A tyrosine near the start of the target chain sat beside a group of phenylalanines, giving the binding site an aromatic centre with charged and polar residues around it. The target was a heme NO-binding domain-containing protein from Spartinivicinus, and the binder was a 120-residue nanobody. All structures and outcomes here came from computed predictions of the interface, not from measurements.

Target sequence: MKGIIFTEFIDMAEKYFSPEMVDILLSETNLPSKGIYTSIGSYDISELLALIDVLSKHSDKTVKELLQFFGFYLFGRLASIYQELLTDITGTFQMLEKLDDHIHVEVKKLYPDADIPKFEVIHIDKKELKIRYQSSRPLADLAEGLIKGCIAHYNEKLELTRHNISEYPPYEALFCINDVNGYGK

Starting nanobody: EVQLVESGGGLVQPGGSLRLSCTTSTSISNLFGVGWYRQAPGKQRELVASIIMEDFTIYADSMKGRFTISRDNARNTVFLEMNNLTTEDTAVYYCNADASLRGKFQSDYWGQGTQVTVSS

The predicted pose of the binder on its target:
């Protein structure tokens, strides 16, 4: 997992909770990185889960709520940072289809031992997109937040539903995204 | 580019209530979130409450149970309902909008503030 994911998490925690909360996060987690992240660095997903657990412990938010909030926040941040890579993408359906095709292939080439989530497009037409999420980690709420962020980024009127298929490793969920007007792009 | 106009501040007795309003120049659905911050004399500005997405709310610990943030999308308005006010709540209250949706890189906008004074 890229270091920018973690720097964005720390920035989110500082902005929407407090600088004191960031101190708690860094003092109560015993991270291999010691909470020092570079944007070009690579770090284990377990560090994110540890940070989320501590944030939940010290707030009135559940881990699931915080994962969805972070996913929503994160999509907007990454879309802004990498906007030149997204110039030919015009909607959520296209974005998520390209994400499946490109990210899985490129990550496995560079990091063959990486434990990455799978996003498989099962069905796509003008009315709906169905995506199967599968991971060794319980990140379906993060994925839901990212998809909601994507929908908001393209300013689309889409309905998102999630069906949990496995709540044990390998975790599995089906995301169904419906365009009410049948203009899905 | 986003303008924010606060209203509803004033003088109130301890134990009293106020409702602050923040009207945005754009639809709230175009914003990542809208929040309230406050600054007492000689103190740093601090978060009071934020509402993000449709209903994800965050409160500072000291406002827990006394303050409620809400939104009216039709009027482009975010409210802060403040109950059981004490003299420690005396501050200038600022509205903040995070406009980072839709690929904006730099995104924080601030209102001019509204004074809340809690005094006998």
């Amino acid at each position: 997992m890229k270091g920018i994911i973690f720097t964005e998490f720390i920035d989110m925690a500082e902005k929407y909770f407090s600088p004191e909360m960031v101190d708690i996060l860094l003092s109560e987690t015993n991270l291999p990185s010691k909470g020092i992240y570079t944007s070009i660095g690579s770090y284990d997903i377990s560090e994110l889960l540890a940070l989320i657990d501590v944030l939940s412990k010290h707030s009135d938010k559940t881990v699931k709520e915080l994962l969805q909030f972070f996913g929503f926040y994160l999509f907007g941040r990454l879309a802004s940072i990498y906007q030149e890579l997204l110039t030919d993408i015009t909607g959520t359906f296209q974005m998520l289809e390209k994400l499946d095709d490109h990210i899985h292939v490129e990550v496995k080439k560079l990091y063959p031992d990486a434990d990455i989530p799978k996003f498989e497009v099962i069905h796509i037409d003008k009315k709906e997109l169905k995506i199967r999420y599968q991971s060794s980690r319980p990140l379906a709420d993060l994925a839901e937040g990212l998809i909601k962020g994507c929908i908001a980024h393209y300013n689309e009127k889409l309905e998102l539903t999630r069906h949990n298929i496995s709540e044990y490793p390998p975790y599995e969920a089906l995301f169904c995204i419906n365009d009410v007007n049948g203009y899905g792009k | 580019e986003v303008q924010l106009v606060e209203s509803g501040g004033g003088l109130v007795q301890p134990g009293g209530s106020l409702r602050l309003s923040c009207t945005t120049s754009t639809s709230i659905s175009n914003l990542f979130g809208v929040g309230w911050y406050r600054q007492a004399p000689g103190k740093q500005r601090e978060l009071v409450a934020s509402i993000i997405m449709e209903d994800f709310t965050i409160y500072a610990d000291s406002m827990k149970g006394r303050f409620t943030i809400s939104r009216d999308n039709a009027r482009n308005t975010v409210f802060l309902e403040m109950n059981n006010l004490t003299t420690e709540d005396t501050a200038v209250y600022y509205c903040n909008a995070d406009a980072s949706l839709r690929g904006k890189f730099q995104s924080d906008y601030w209102g001019q503030g509204t004074q809340v004074t809690v005094s006998s």

Numbering runs sequentially along each chain, without an antibody scheme, and every swap was in the nanobody. At the start, its Phe32 in CDR1 and Ile52, Met53, Phe56 and Ile58 in CDR2 covered the aromatic patch formed by the target's Tyr16, Phe17, Phe69, Phe72 and Tyr73. CDR3 reached the target's Lys15, Ser80 and Asn155. This design was the first lead.

## Candidate 1

Ile52Leu + Thr57Ile + Asp98Pro ranked lower than the current lead. Both CDR2 positions kept their contacts, but in CDR3, Pro98 merely rested against the target's Tyr16, where aspartate had hydrogen-bonded to it and formed a salt bridge with Lys15. Binder Phe32 and Ile58 also lost some aromatic packing. The missing polar bonds may have mattered, though no swap was tested alone.

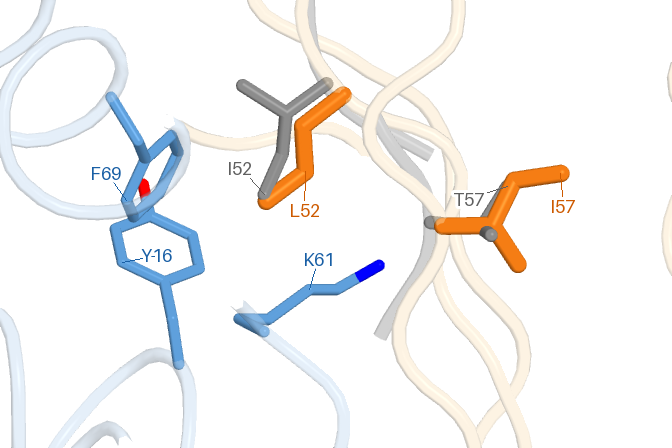
Ile52Leu and Thr57Ile are shown near target Tyr16, Lys61 and Phe69, with old side chains gray, new ones orange and target residues blue. In every panel, a dashed line is a polar contact in that particular model; a bond that most other predictions lack is treated as absent in the text.

## Candidate 2

Gly103Ala was predicted to be tolerated, with no real change in rank, and the lead stayed. This CDR3 position gave up its backbone hydrogen bond to the target's Ser80. New bonds from binder Tyr37 to target Lys15 and from binder Leu101 to target His153 may have compensated.

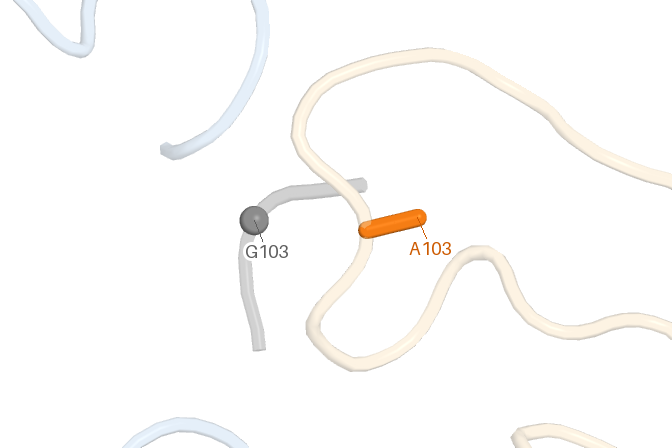
Gly103Ala is shown with the old binder laid onto the new pose and no target residue close enough to draw.

## Candidate 3

With Phe56Leu + Asp98Ser + Arg102Phe, predicted affinity fell sharply. The model could not place this binder reliably, so only the old contacts offered clues. Phe56 had lain against the target's Lys61, Glu65 and Phe69, Asp98 had paired with Lys15, and Arg102 had hydrogen-bonded to Asn155. Three separate attachments had been altered at once.

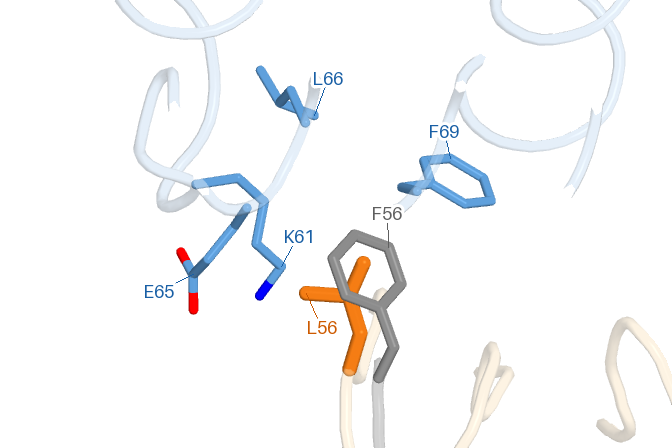
Phe56Leu is shown with target Lys61, Glu65, Leu66 and Phe69.

## Candidate 4

Phe32Asp + Asp98Ser + Phe105Gly + Asp108Phe was predicted to be severely damaging, and no dependable pose emerged. A carboxylate replaced the ring that had touched four target aromatics, a costly setting in which to shed water. Both aspartates that had paired with the target's Lys15 also disappeared. Either change could explain the result, whereas binder Phe105 had only grazed the target.

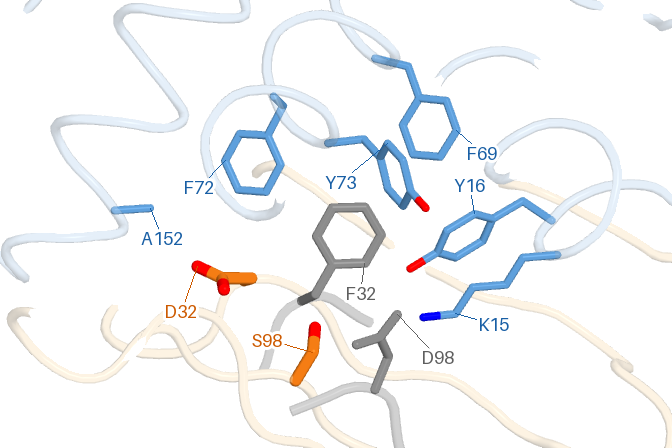
Phe32Asp and Asp98Ser are shown with target Lys15, Tyr16, Phe69, Phe72 and Tyr73.

## Candidate 5

Met53Ile + Thr57Asp + Asp108Glu was expected to hurt binding. Yet each position kept its contact: 53 with the target's Phe72, 57 with Lys61 through the binder backbone, and 108 with Lys15. Elsewhere, binder Ile58 lost target Phe17 and binder Gly103 lost Ser80, while other packing appeared. These contacts gave no clear explanation.

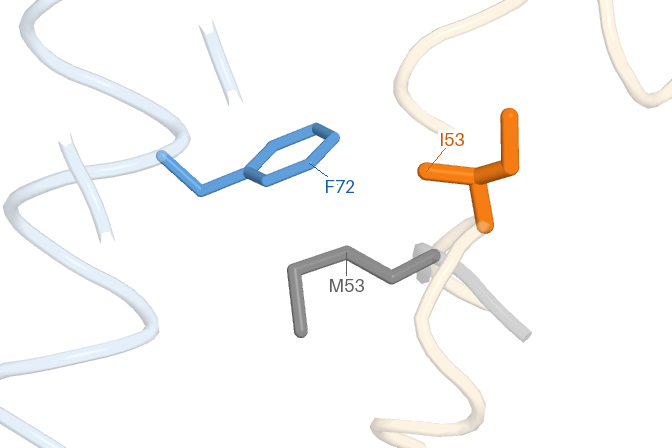
Met53Ile is shown beside target Phe72.

## Candidate 6

Ser29Leu + Asn30Gly + Phe32Tyr + Phe105Pro ranked higher and became the current lead. Surprisingly, Tyr32 held no steady contact where phenylalanine had touched four target rings. Positions 29 and 30 stayed off the target, and Pro105 only brushed it. However, binder Ile52 gained target Phe72, Met53 gained Phe69, and Leu31 reached Asn155 as Arg102 let go of it. Glycine and proline change which backbone shapes a loop can adopt, so the benefit may have been indirect.

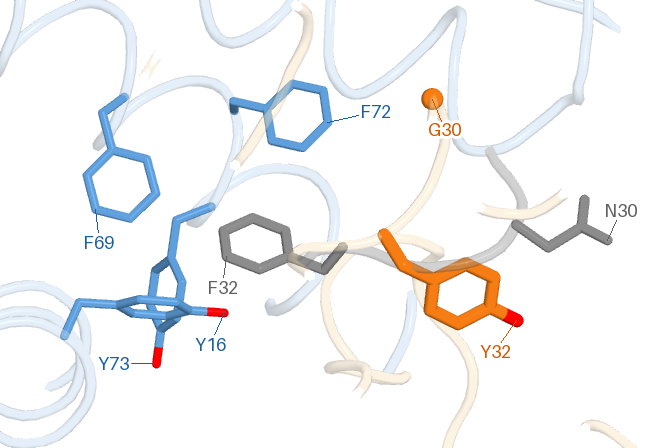
Phe32Tyr and Asn30Gly are shown with target Tyr16, Phe69, Phe72 and Tyr73.

## Candidate 7

Predicted affinity fell with Leu31Gln + Met53Ala + Leu101Trp. Gln31 made hydrogen bonds to the target backbone at Ala152 and His153, and Trp101 touched more of the target than leucine had. But the pose shifted: the shortened Ala53 lost target Phe69, binder Leu47 and Ser50 left Tyr16, and Ile52 left Phe72. The new contacts apparently did not repay the loss of aromatic packing.

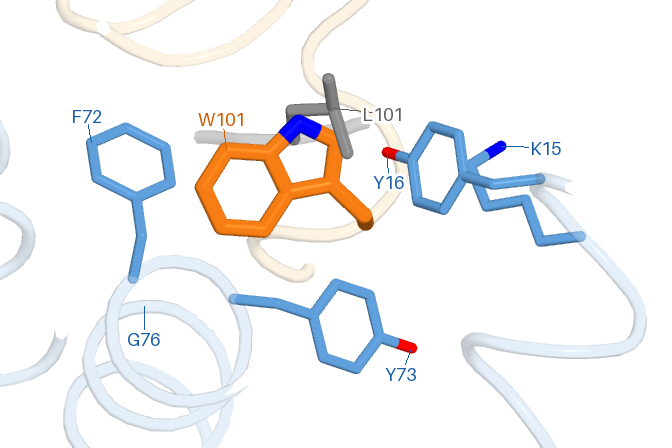
Leu101Trp is shown with target Lys15, Tyr16, Phe72, Tyr73 and Gly76, the old binder laid onto the new pose.

## Candidate 8

Leu31Phe + Gly33Arg + Phe56Val + Ser100Ile ranked far lower, without a trustworthy pose. Valine may have been too short to cover the target's Lys61, Glu65 and Phe69 as Phe56 had. The other three swaps all added bulk, and arginine in place of Gly33, which had no steady target contact, could have disturbed the binder itself.

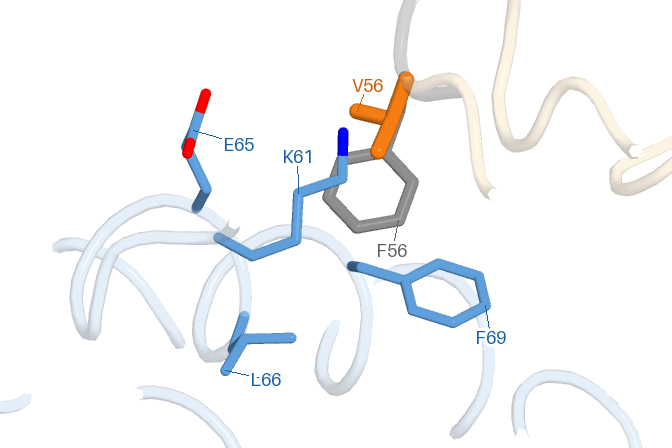
Phe56Val is shown with target Lys61, Glu65, Leu66 and Phe69, the variant laid onto the earlier pose.

## Candidate 9

Ile52Val + Asp98Leu + Gln106Leu was predicted to be advantageous and took over as the lead. The pose shifted, and Val52 kept only the target's Phe69. Leu98 traded aspartate's bonds to target Lys15 and Tyr16 for packing on Tyr73, so that salt bridge was dispensable in this setting.

Where glutamine had made no lasting contact, Leu106 lay against the target's Gly76 and Arg77 and bonded to Ser80 through its backbone. Binder Tyr32 now settled onto target Phe72 and Gly76 and hydrogen-bonded to the Gly149 backbone, while Leu101 withdrew from the aromatics. A helical glycine leaves room for a neighbour to pack closely, which may have suited both Tyr32 and Leu106.

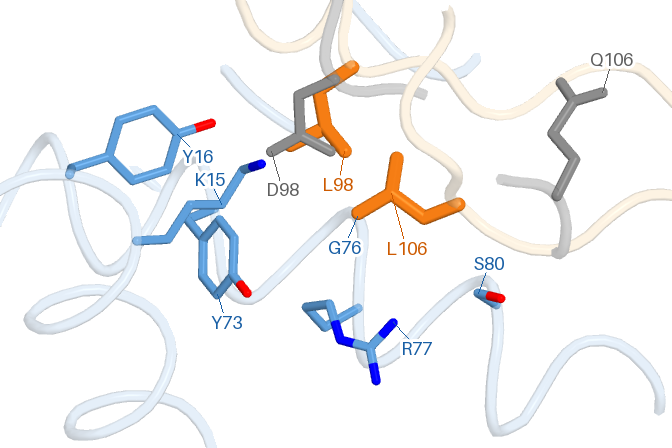
Asp98Leu and Gln106Leu are shown with target Lys15, Tyr16, Tyr73, Gly76, Arg77 and Ser80.

## Candidate 10

Predicted affinity rose with Phe56Met, which was carried forward. Methionine kept the target's Lys61 and Phe69 but no longer touched Glu65. Binder Val52 regained target Tyr16, and Tyr32 gained Ala152 while losing a hydrogen bond to His153. Here the credit belonged to one swap, perhaps because a long, flexible side chain let its neighbours settle better than a rigid ring did.

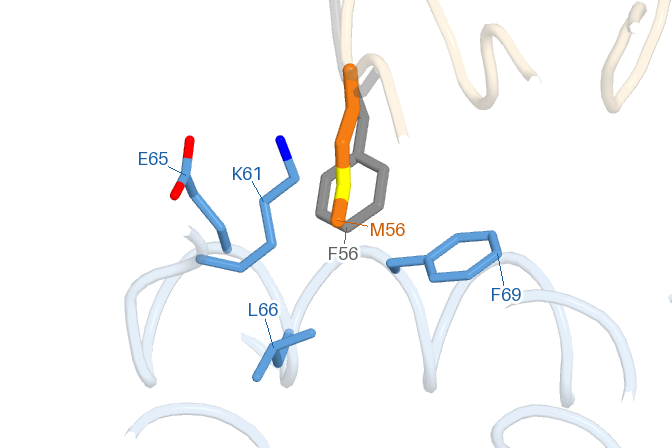
Phe56Met is shown with target Lys61, Glu65, Leu66 and Phe69.

## Candidate 11

Ile58Glu + Gly103Val + Leu106Arg was expected to hurt badly, and the complex could not be modelled with confidence. Glutamate brought charge to a position that had packed among the target's Tyr16, Phe17 and Phe69. Arginine at 106 risked repulsion from the target's Arg77. Gly103 had lacked a steady contact, but valine might have strained the loop.

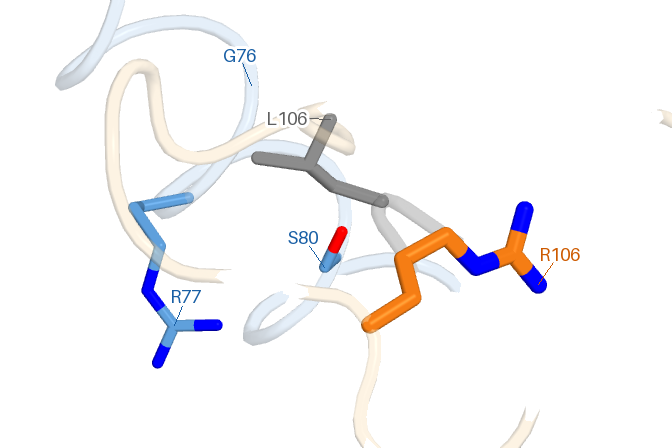
Leu106Arg is shown with target Gly76, Arg77 and Ser80, the variant laid onto the earlier pose.

## Candidate 12

Gly30Leu + Val52Met + Ser100Arg + Gly103Phe ranked far below the current lead, with no reliable placement. Every swap enlarged a side chain. Ser100 had hydrogen-bonded to the target's His153, Val52 had fitted against Tyr16 and Phe69, and Gly30 had skimmed Ala152 and Asn155. Crowding was a plausible cause, though its location remained unknown.

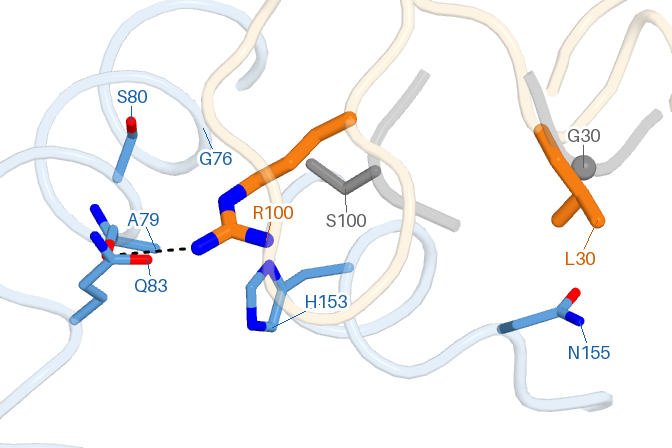
Ser100Arg and Gly30Leu are shown with target residues including Ser80, His153 and Asn155.

## Candidate 13

Ile58Leu left predicted affinity essentially unchanged and was not adopted. Leucine preserved the packing on the target's Tyr16, Phe17 and Phe69 and added Lys61. This spot seemed to accept either branching pattern in a hydrophobic side chain of that size.

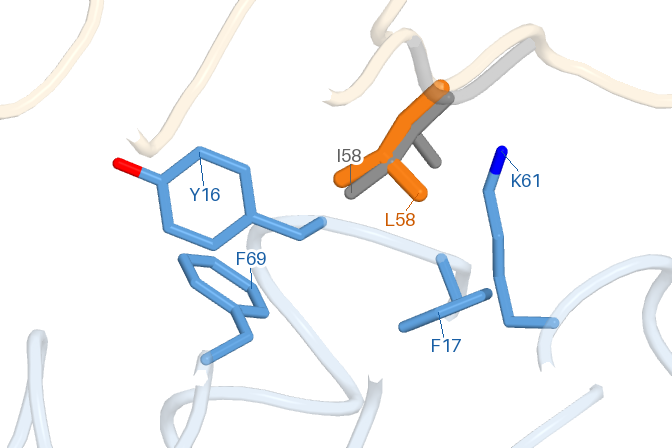
Ile58Leu is shown with target Tyr16, Phe17, Lys61 and Phe69.

## Candidate 14

Tyr32Phe + Met53Phe + Thr57Ser + Leu106Tyr was predicted to be damaging. Without the hydroxyl, residue 32 lost its bond to the target's Gly149 backbone and its packing on Gly76, Gly149, Ala152 and His153, touching only Phe72 and Tyr73. Binder Leu98 also lost target Tyr73. The other swapped positions kept or extended their contacts, and binder Glu54 gained a salt bridge to target Lys148. The hydroxyl may therefore have anchored the ring in this pose, although it was not tested alone.

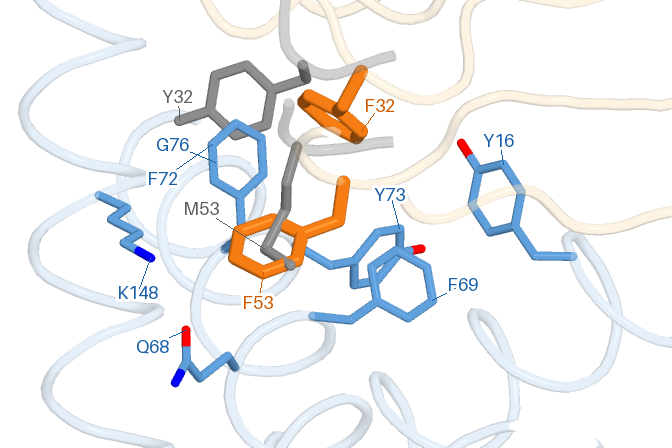
Tyr32Phe and Met53Phe are shown with target residues including Gln68, Phe69, Phe72, Tyr73, Gly76 and Lys148.

## Candidate 15

Ser50Arg + Val52Ser + Leu106Val sent predicted affinity steeply down and left the pose uncertain. Binder Ser50 and Val52 had both rested on the target's Tyr16, and now one was large and charged, the other polar. Valine at 106 may also have fallen short of the target's Gly76 and Arg77.

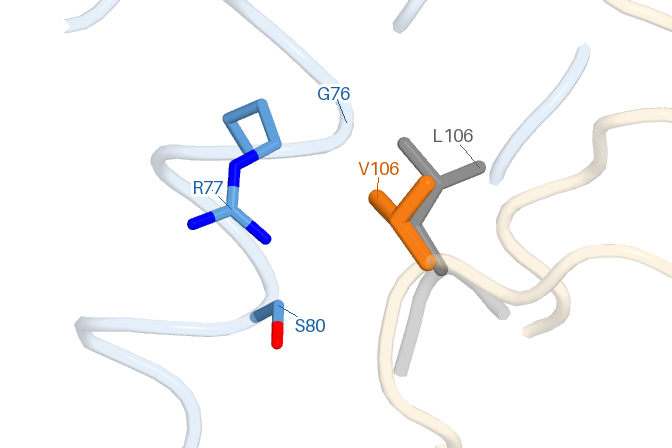
Leu106Val is shown with target Gly76, Arg77 and Ser80.

## Candidate 16

Tyr32Val + Val52Trp + Gly103Ser ranked much lower and yielded no credible complex. Valine offered neither the ring nor the hydroxyl with which Tyr32 had spanned the target from Phe72 to His153. Tryptophan was probably too large for valine's place against target Tyr16 and Phe69.

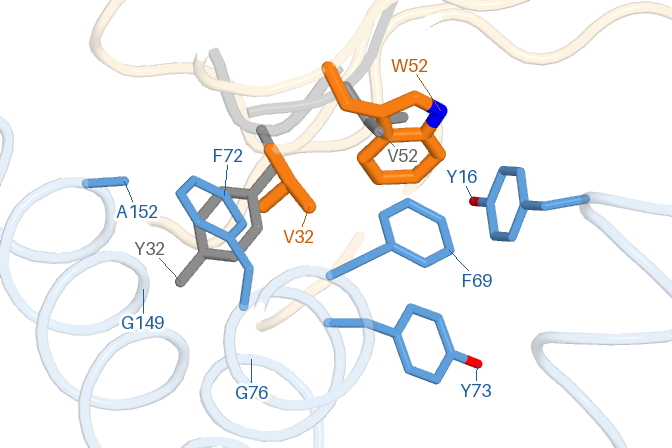
Tyr32Val and Val52Trp are shown with target residues including Tyr16, Phe69, Phe72, Gly76 and Gly149.

## Candidate 17

Ile28Phe + Leu31Val + Met53Ile was expected to help and became the lead. Phe28 made no steady contact, and Val31 only grazed the target's Phe72. Ile53 kept target Gln68 and Phe72, exchanging Phe69 for Lys148. Binder Leu29 reached target Asn155, while Tyr32 and Tyr37 added hydrogen bonds to the backbone of His153 and Lys15, respectively, suggesting a subtle reseating. Met53Ile had also appeared in the lower-ranked candidate 5, so its value could not be separated from its company.

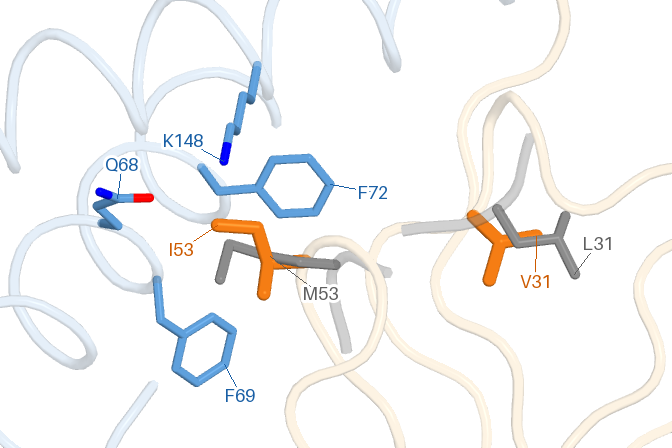
Met53Ile and Leu31Val are shown with target Gln68, Phe69, Phe72 and Lys148.

## The final design

Candidate 17 was the best overall, combining the swaps of candidates 6, 9, 10 and 17. It ranked far higher than the start, and its interface was predicted with confidence.

Final nanobody: EVQLVESGGGLVQPGGSLRLSCTTSTSFLGVYGVGWYRQAPGKQRELVASIVIEDMTIYADSMKGRFTISRDNARNTVFLEMNNLTTEDTAVYYCNALASLRGKPLSDYWGQGTQVTVSS

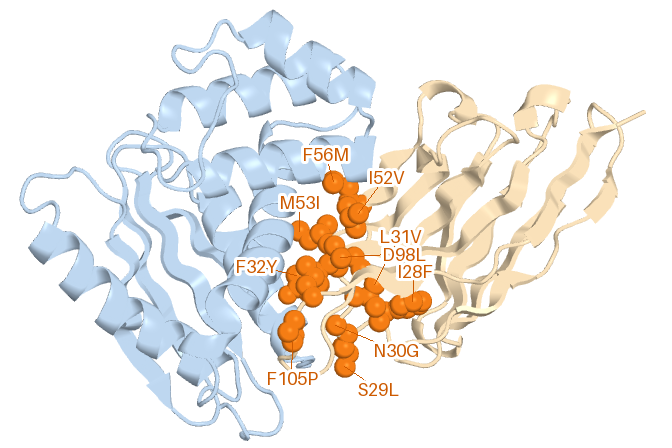
The final complex is shown with the target pale blue, the binder pale orange and side chains that differ from the start as orange spheres.

## What the predictions favored

The predictions favored moderately sized hydrophobic side chains over the target's aromatic patch: valine at binder position 52, methionine at 56, isoleucine or leucine at 58, and leucine at 98. Binder Tyr32 supplied both a ring for the target's Phe72 and Gly76 and hydrogen bonding to the Gly149 and His153 backbone, while Leu106 covered Gly76 and Arg77.

Polar partners belonged around the rim. Binder Asp108 paired with target Lys15, Glu54 with Lys148, and the small Ser100 bonded to His153. The bond from binder position 57 to target Lys61 used the backbone and survived several side chains.

The changes to avoid were charge against the aromatic patch, a positive residue facing the target's Arg77, loss of the binder's Tyr32 in the final pose, and extra bulk at binder positions 50, 52 and 100. These warnings came from combined swaps and remained inferences, since only Phe56Met raised predicted affinity when tested alone.